The target was the BACK domain of the Arabidopsis thaliana BTB/POZ domain-containing protein At2g46260.

Target sequence: QPLTDAAKQFLASRYKDITKFHDEVMALPLAGIEAILSSDDLQIASEDAVYDFVLKWARGQYSSLEDRREILGSRLALYIRFPYMTCRKLKKV

Starting nanobody, numbered sequentially along the chain: EVQLVESGGGLVQPGGSLRLSCAASGRTSSILRTGWFRQAPGKGRELVASIDAGDGATYYPDSVEGRFTISRDNAKRMVYLQMNSLRAEDTAVYYCAALARLLNGDKQTYWGQGTQVTVSS

Structure prediction before any mutation:
Amino acid sequence: QPLTDAAKQFLASRYKDITKFHDEVMALPLAGIEAILSSDDLQIASEDAVYDFVLKWARGQYSSLEDRREILGSRLALYIRFPYMTCRKLKKV
Amino acid sequence: EVQLVESGGGLVQPGGSLRLSCAASGRTSSILRTGWFRQAPGKGRELVASIDAGDGATYYPDSVEGRFTISRDNAKRMVYLQMNSLRAEDTAVYYCAALARLLNGDKQTYWGQGTQVTVSS
């Protein structure tokens, strides 16, 4: 359990508009991304936007497709609504 | 607020089948998505199937697609994983997990305790 509830709330509040603090968000570790995704404060337009955000973050954190597939298929998996996205985004990049 | 209990694990021969069950209790109407994960010794936990609570849409990674089927029975508050054509590499502890919306609007994942599946001759 790497983050306290207070830390999760701070990250969720600061990064509720992920476009405003883009570079800071892309530098967050996995636990920070999970805190953002779990928060009701998150201001994001759609399930596609959730996927696009997570994929962009994963591309910045992991250079290989295999590593990106693993992280998206583990702790972040239930936050992503895979059935409304083409699997080609995960498989091709 | 949500409790999950897995059952149905056991020892099975390669090529065999097994059905896992996940019984949900508590605020089950708050569940947004349910998934099955597995963790083999020395490996990380990985998603092997998920089902959306609203429209029932499913997802499977390539490693199990065509062999595993997730399904649900809303009246019984059950989610199932049918595993066919089992291989030694499917040996793992299998976990049921549900993403649920809390009363304050935040989301939280709840986990069962896991059930062991061993594929061995």

All structures and effects described here were predicted computationally, and none was measured.

The first mutant, Thr109Ile, altered a binder CDR3 threonine that only grazed target Leu78 and Tyr79. It outperformed the starting design in silico and became the parent sequence. Ile109 packed against both residues, suggesting that a larger, nonpolar side chain suited this hydrophobic helix surface. Elsewhere, binder Arg33 eased away from the like charge of target Arg81, while CDR2 lost contacts from Asp55 and Ala57 to target Tyr84 and Pro83.

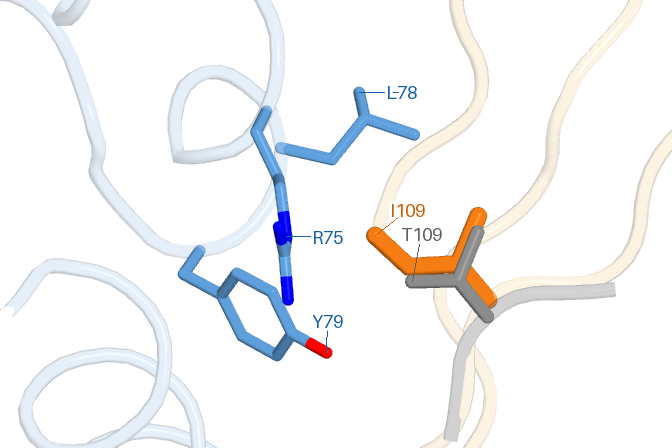
Thr109Ile, with the old side chain in gray, the new one in orange and target Arg75, Leu78 and Tyr79 in blue. Each close-up shows one of several predicted models, with close polar atoms joined by dashes; the text counts only contacts that most of the models share.

Arg101Leu/Lys107Trp replaced a CDR3 arginine salt-bridged to target Asp40 and a lysine that lay against target Ser38, sharing a backbone hydrogen bond with it. The mutant was a far poorer predicted binder and was discarded. It could not be placed reliably on the target, so no new contacts explained the result.

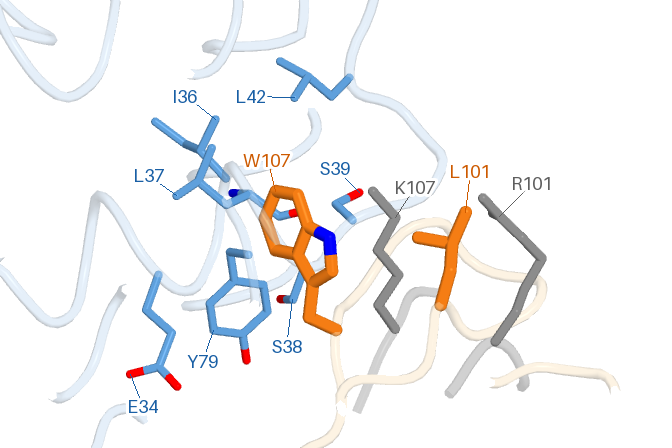
Arg101Leu/Lys107Trp superimposed on the parent pose, near target Leu37, Ser38 and Tyr79.

Lys107Tyr changed only the lysine resting on target Ser38. This mutation was expected to hurt greatly. No dependable pose emerged, although one possibility is that the site could not accommodate a rigid ring in place of a flexible, charged chain.

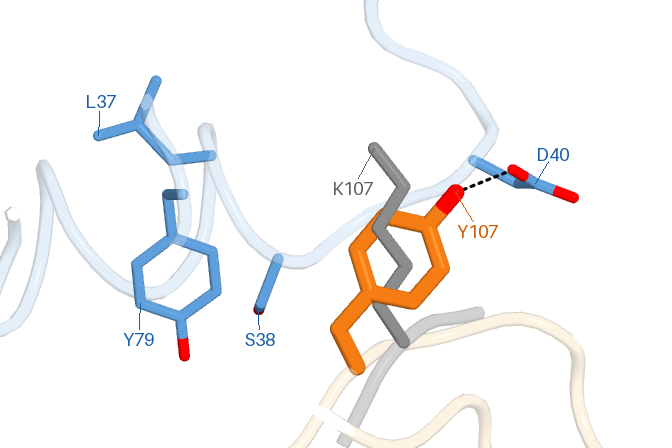
Lys107Tyr beside target Leu37, Ser38, Asp40 and Tyr79.

Asp55Gln/Asp106Asn neutralized two binder aspartates: Asp55 in CDR2, by then paired with target Arg81, and Asp106 in CDR3, hydrogen-bonded to the backbone of target Asp40. It underperformed the parent sequence in silico. Asn106 preserved the hydrogen bond, whereas Gln55 merely brushed target Tyr84, making the lost salt bridge the likelier cause.

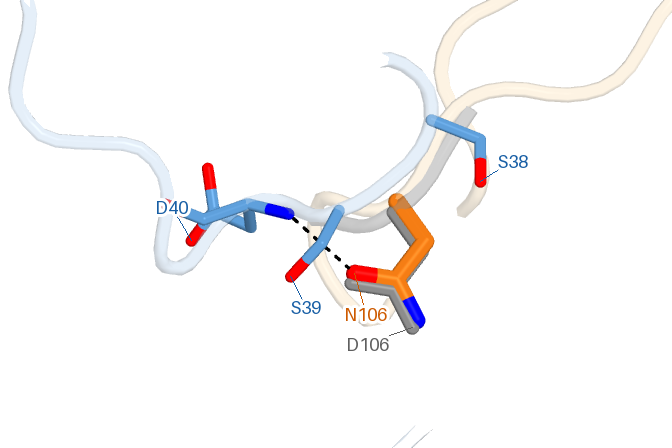
Asp106Asn beside target Ser38, Ser39 and Asp40.

Leu32Lys/Asp52Asn changed a CDR1 leucine with no persistent target contact and a CDR2 aspartate that formed another salt bridge to target Arg81. The mutant was a better predicted binder, and both mutations were carried forward. Lys32 made no lasting contact, and Asn52 scarcely reached the arginine. However, binder Leu47 gained packing against target Phe82 and binder Lys107 gained a hydrogen bond to the backbone of target Leu37, while binder Tyr59 lost contact with target Leu90. The benefit may therefore have been indirect, and could not be assigned to either mutation.

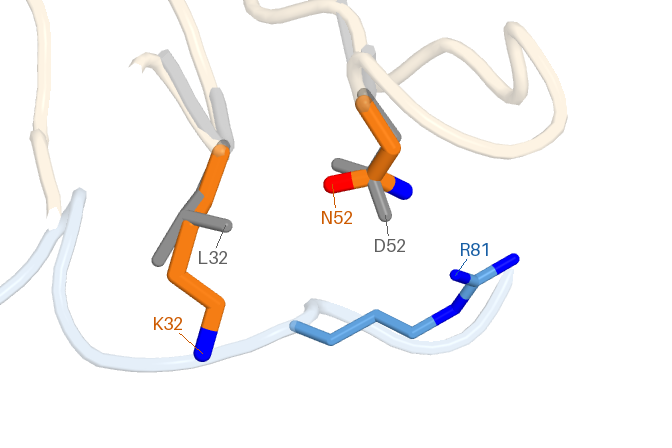
Leu32Lys/Asp52Asn, shown with target Arg81.

In Thr34Arg/Tyr59Trp/Asn104Lys, the original tyrosine packed against target Phe82, while the threonine and asparagine lightly touched target Leu78 and Asp40, respectively. The mutant was expected to be a much weaker binder. Trp59 still met the phenylalanine, Arg34 remained marginal and Lys104 had no stable partner. These small differences did not account for so large a decline.

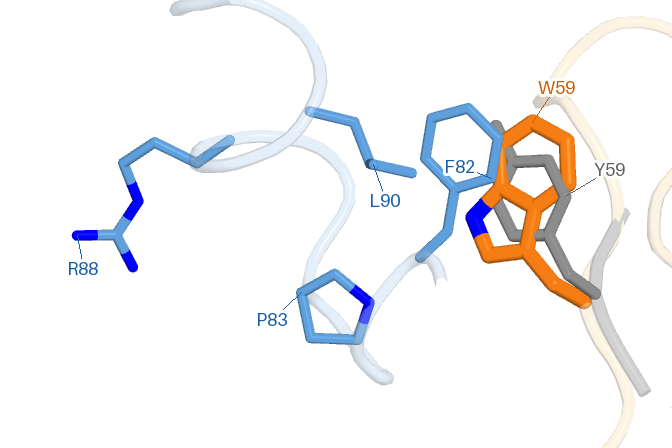
Tyr59Trp among target Phe82, Pro83, Arg88 and Leu90.

Ser50Arg/Tyr59Arg put arginines into CDR2, in place of a serine without steady contacts and the tyrosine lying on target Phe82. It underperformed severely in silico. Arg50 nevertheless hydrogen-bonded to the target backbone at Ala77 and Ile80 and packed against target Leu78 and Phe82. Binder Arg59 kept contact with that phenylalanine, but binder Leu47 lost it. Placing two positive charges against a hydrophobic patch may have cost more than the added contacts returned.

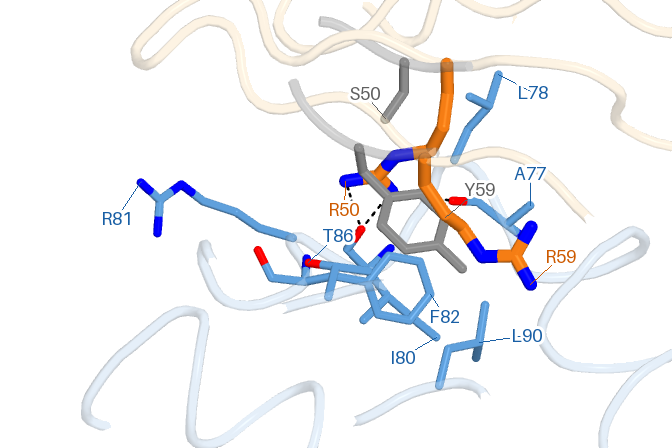
Ser50Arg/Tyr59Arg near target Ala77, Leu78, Ile80 and Phe82.

Gly105Tyr/Lys107His replaced a CDR3 glycine that skimmed target Asp40 and the lysine bonded to target Leu37 and Ser38. The pair was expected to hurt substantially. Tyr105 packed against target Gln9 and hydrogen-bonded to target Asp41, while His107 held on to target Ser38 alone. The pose shifted, with binder Asn52 and Asp55 gaining hydrogen bonds to target Tyr84. These probably failed to compensate for losing the salt bridges from binder Arg33 and Asp55 to target Glu47 and Arg81, and the backbone bond from binder Leu47 to target Gly73.

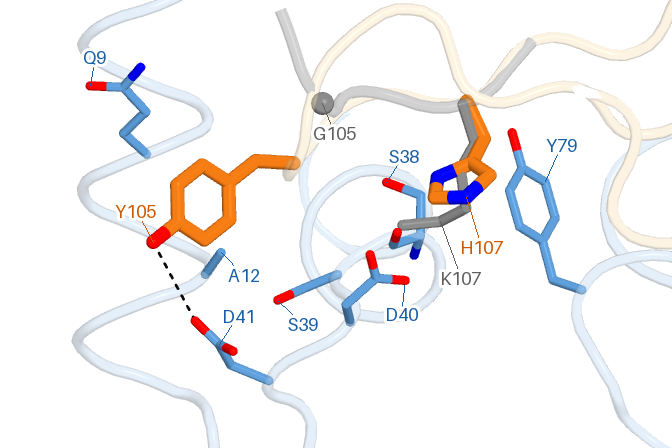
Gly105Tyr/Lys107His near target Gln9, Ser38 and Asp41, with the parent binder superimposed on the mutant pose.

Asn52Asp/Ala53Ser reverted the asparagine that grazed target Arg81 and changed its neighbor, which had no steady contact. Predicted binding was essentially unchanged, and the parent sequence was retained. Asp52 restored its salt bridge and Ser53 remained unengaged. A second acidic partner for the arginine apparently added little, perhaps because binder Asp55 already supplied one.

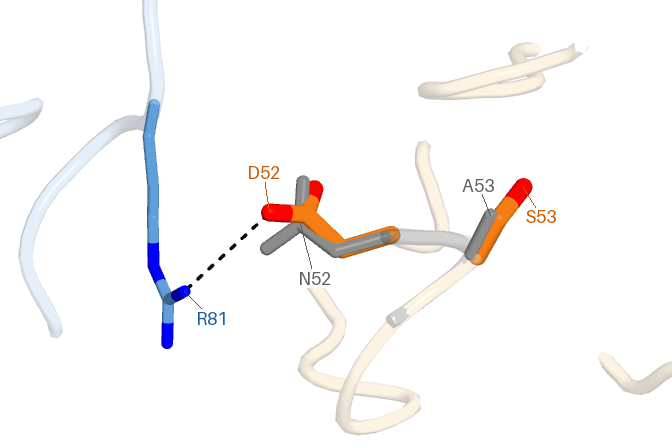
Asn52Asp/Ala53Ser, shown with target Arg81.

Tyr59Met exchanged the ring resting on target Phe82 for a flexible, nonpolar chain. The result was a poorer predicted binder. Met59 still packed against the phenylalanine, but binder Leu47 no longer did, suggesting that tyrosine helped hold this hydrophobic cluster together.

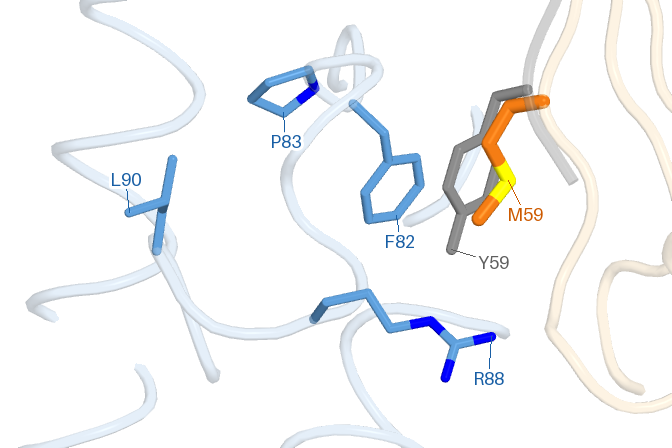
Tyr59Met among target Phe82, Pro83, Arg88 and Leu90.

Gly35Gln/Ala57Arg enlarged two small binder residues that made glancing contact with target Leu78 and Arg81, respectively. The mutant greatly underperformed the parent sequence in silico. Its placement was too uncertain to assign contacts, leaving crowding near the leucine and repulsion from the target arginine as untested explanations.

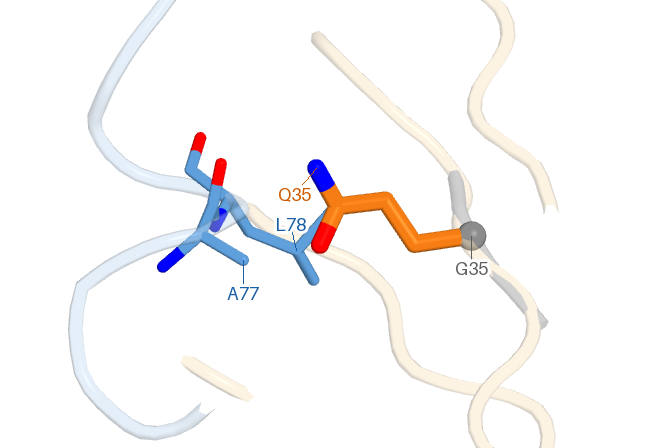
Gly35Gln superimposed on the parent pose, beside target Ala77 and Leu78.

Asp55Arg reversed the charge of the binder residue paired with target Arg81. This mutant was expected to be a weaker binder. Arg55 found no stable partner, and together with the earlier glutamine mutant this pointed to a useful role for negative charge here.

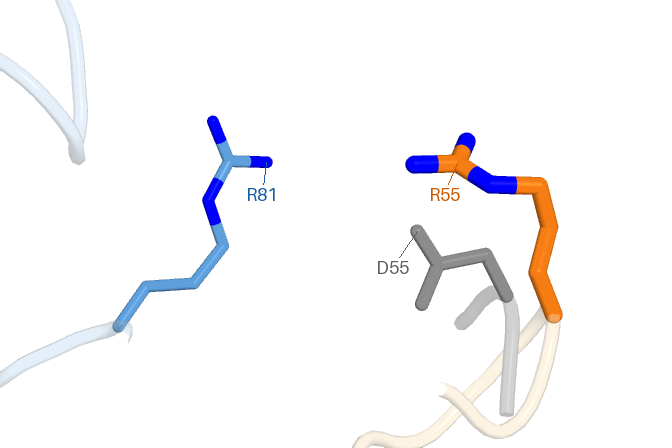
Asp55Arg, shown with target Arg81.

Lys107Arg conserved the charge of the lysine that bonded to the target backbone at Leu37 and Ser38 and packed against the serine. The mutation was expected to hurt. Arg107 kept both hydrogen bonds but lost the packing. Since every replacement tested here, alone or combined, had fared worse, the slender shape of lysine probably mattered beyond its charge.

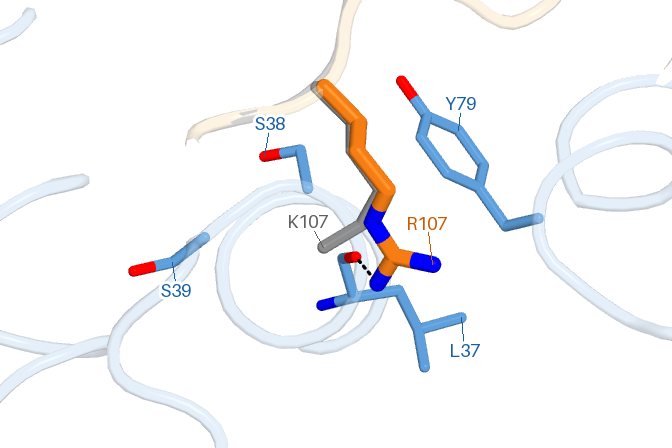
Lys107Arg beside target Leu37, Ser38, Ser39 and Tyr79.

Arg33Lys/Tyr59Phe/Leu99Tyr altered all three CDRs. Arg33 had paired with target Glu47, hydrogen-bonded to the backbone of target Leu78 and packed against target Leu78 and Arg81. Tyr59 had rested on target Phe82, and Leu99 on target Leu78 and Tyr79. The mutant was a far poorer predicted binder. No reliable pose was obtained; lysine may have been unable to reproduce the arginine's several interactions, or Tyr99 may have overfilled its site.

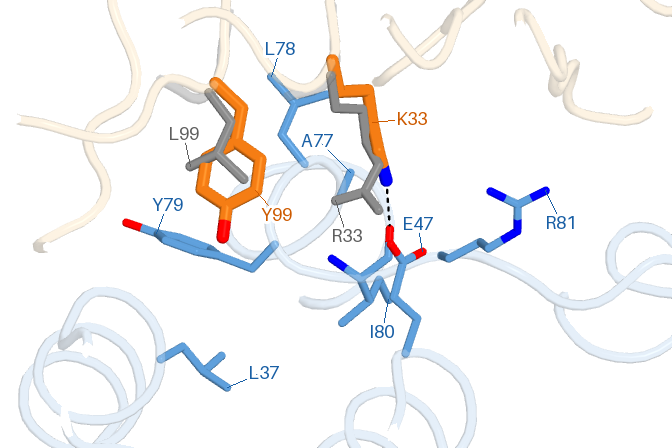
Arg33Lys and Leu99Tyr near target Glu47, Leu78, Tyr79 and Arg81.

Asp55Ser/Gly105Ile/Asp106Val replaced the partner of target Arg81, the glycine skimming target Asp40 and the aspartate bonded to that residue's backbone. It was expected to be a much weaker binder. Its position on the target was unresolved, but removing two polar anchors or restricting the CDR3 backbone with branched side chains could have contributed.

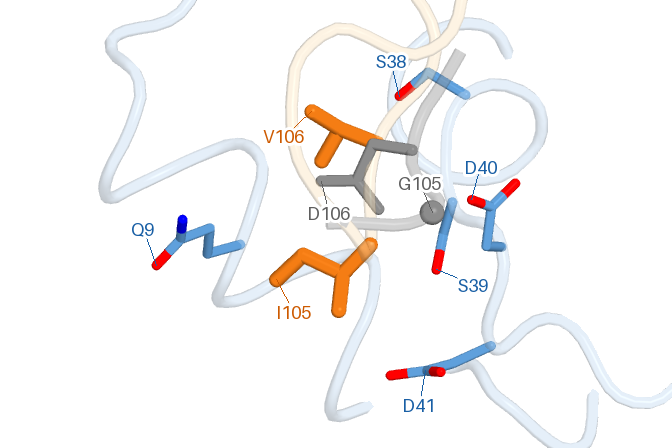
Gly105Ile and Asp106Val near target Gln9, Ser39, Asp40 and Asp41.

Ala57Gly/Ala98Val/Arg101Tyr changed two binder alanines that lightly touched target Arg81 and Leu78, respectively, and the arginine salt-bridged to target Asp40. It outperformed the parent sequence in silico, and all three mutations were kept. Gly57 and Val98 remained marginal contacts, and Tyr101 had no steady partner. Elsewhere, binder Lys32 gained a salt bridge to target Glu47 and binder Asn52 packed against target Arg81. A subtle adjustment of the loops may have outweighed the lost salt bridge, although no single mutation could be credited.

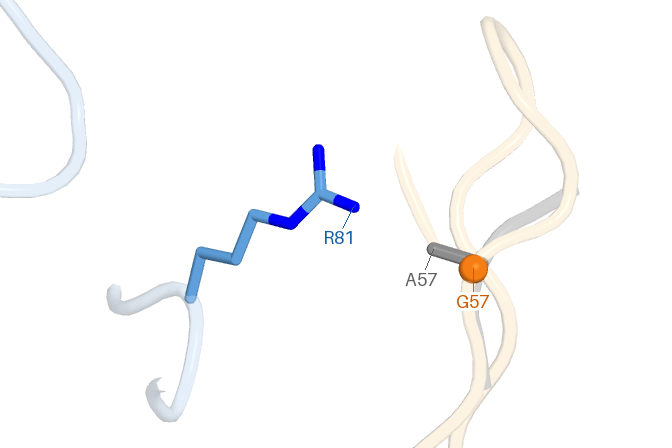
Ala57Gly, shown with target Arg81.

The best design overall carried Leu32Lys/Asp52Asn/Ala57Gly/Ala98Val/Arg101Tyr/Thr109Ile. It was a far better predicted binder than the starting nanobody, with an interface modelled at moderate confidence.

Final sequence: EVQLVESGGGLVQPGGSLRLSCAASGRTSSIKRTGWFRQAPGKGRELVASINAGDGGTYYPDSVEGRFTISRDNAKRMVYLQMNSLRAEDTAVYYCAVLAYLLNGDKQIYWGQGTQVTVSS

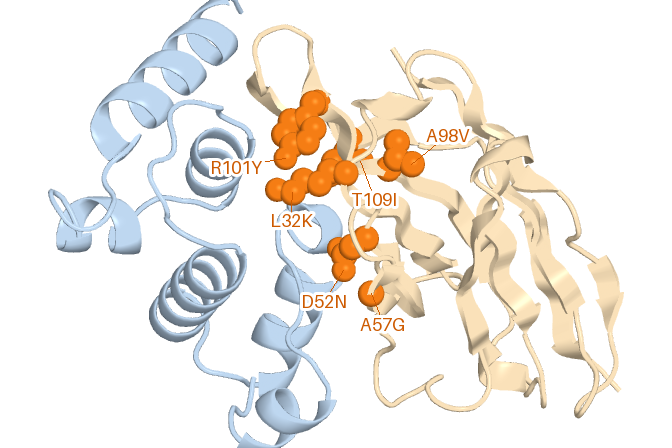
The final complex, with the target in pale blue, the binder in pale orange and side chains that differ from the start as orange spheres.

Taken together, the predictions favored nonpolar coverage of the target helix around Ala77, Leu78 and Tyr79, supplied by binder Phe37, Leu47, Leu99 and Ile109, with binder Tyr59 and Leu47 meeting target Phe82. Around this core they favored complementary charges: binder Arg33, eventually joined by Lys32, opposite target Glu47, and binder Asp55 opposite target Arg81. Binder Asp106 and Lys107 anchored CDR3 to the target backbone at Leu37, Ser38 and Asp40, with lysine preferred even over arginine. The salt bridges from binder positions 52 and 101 appeared dispensable.

In the binder, the predictions disfavored rings at position 107, methionine at 59 and positive charge at 55. On the less direct evidence of combined mutations, they also argued against adding arginines beside the hydrophobic core and enlarging Gly35 or Gly105.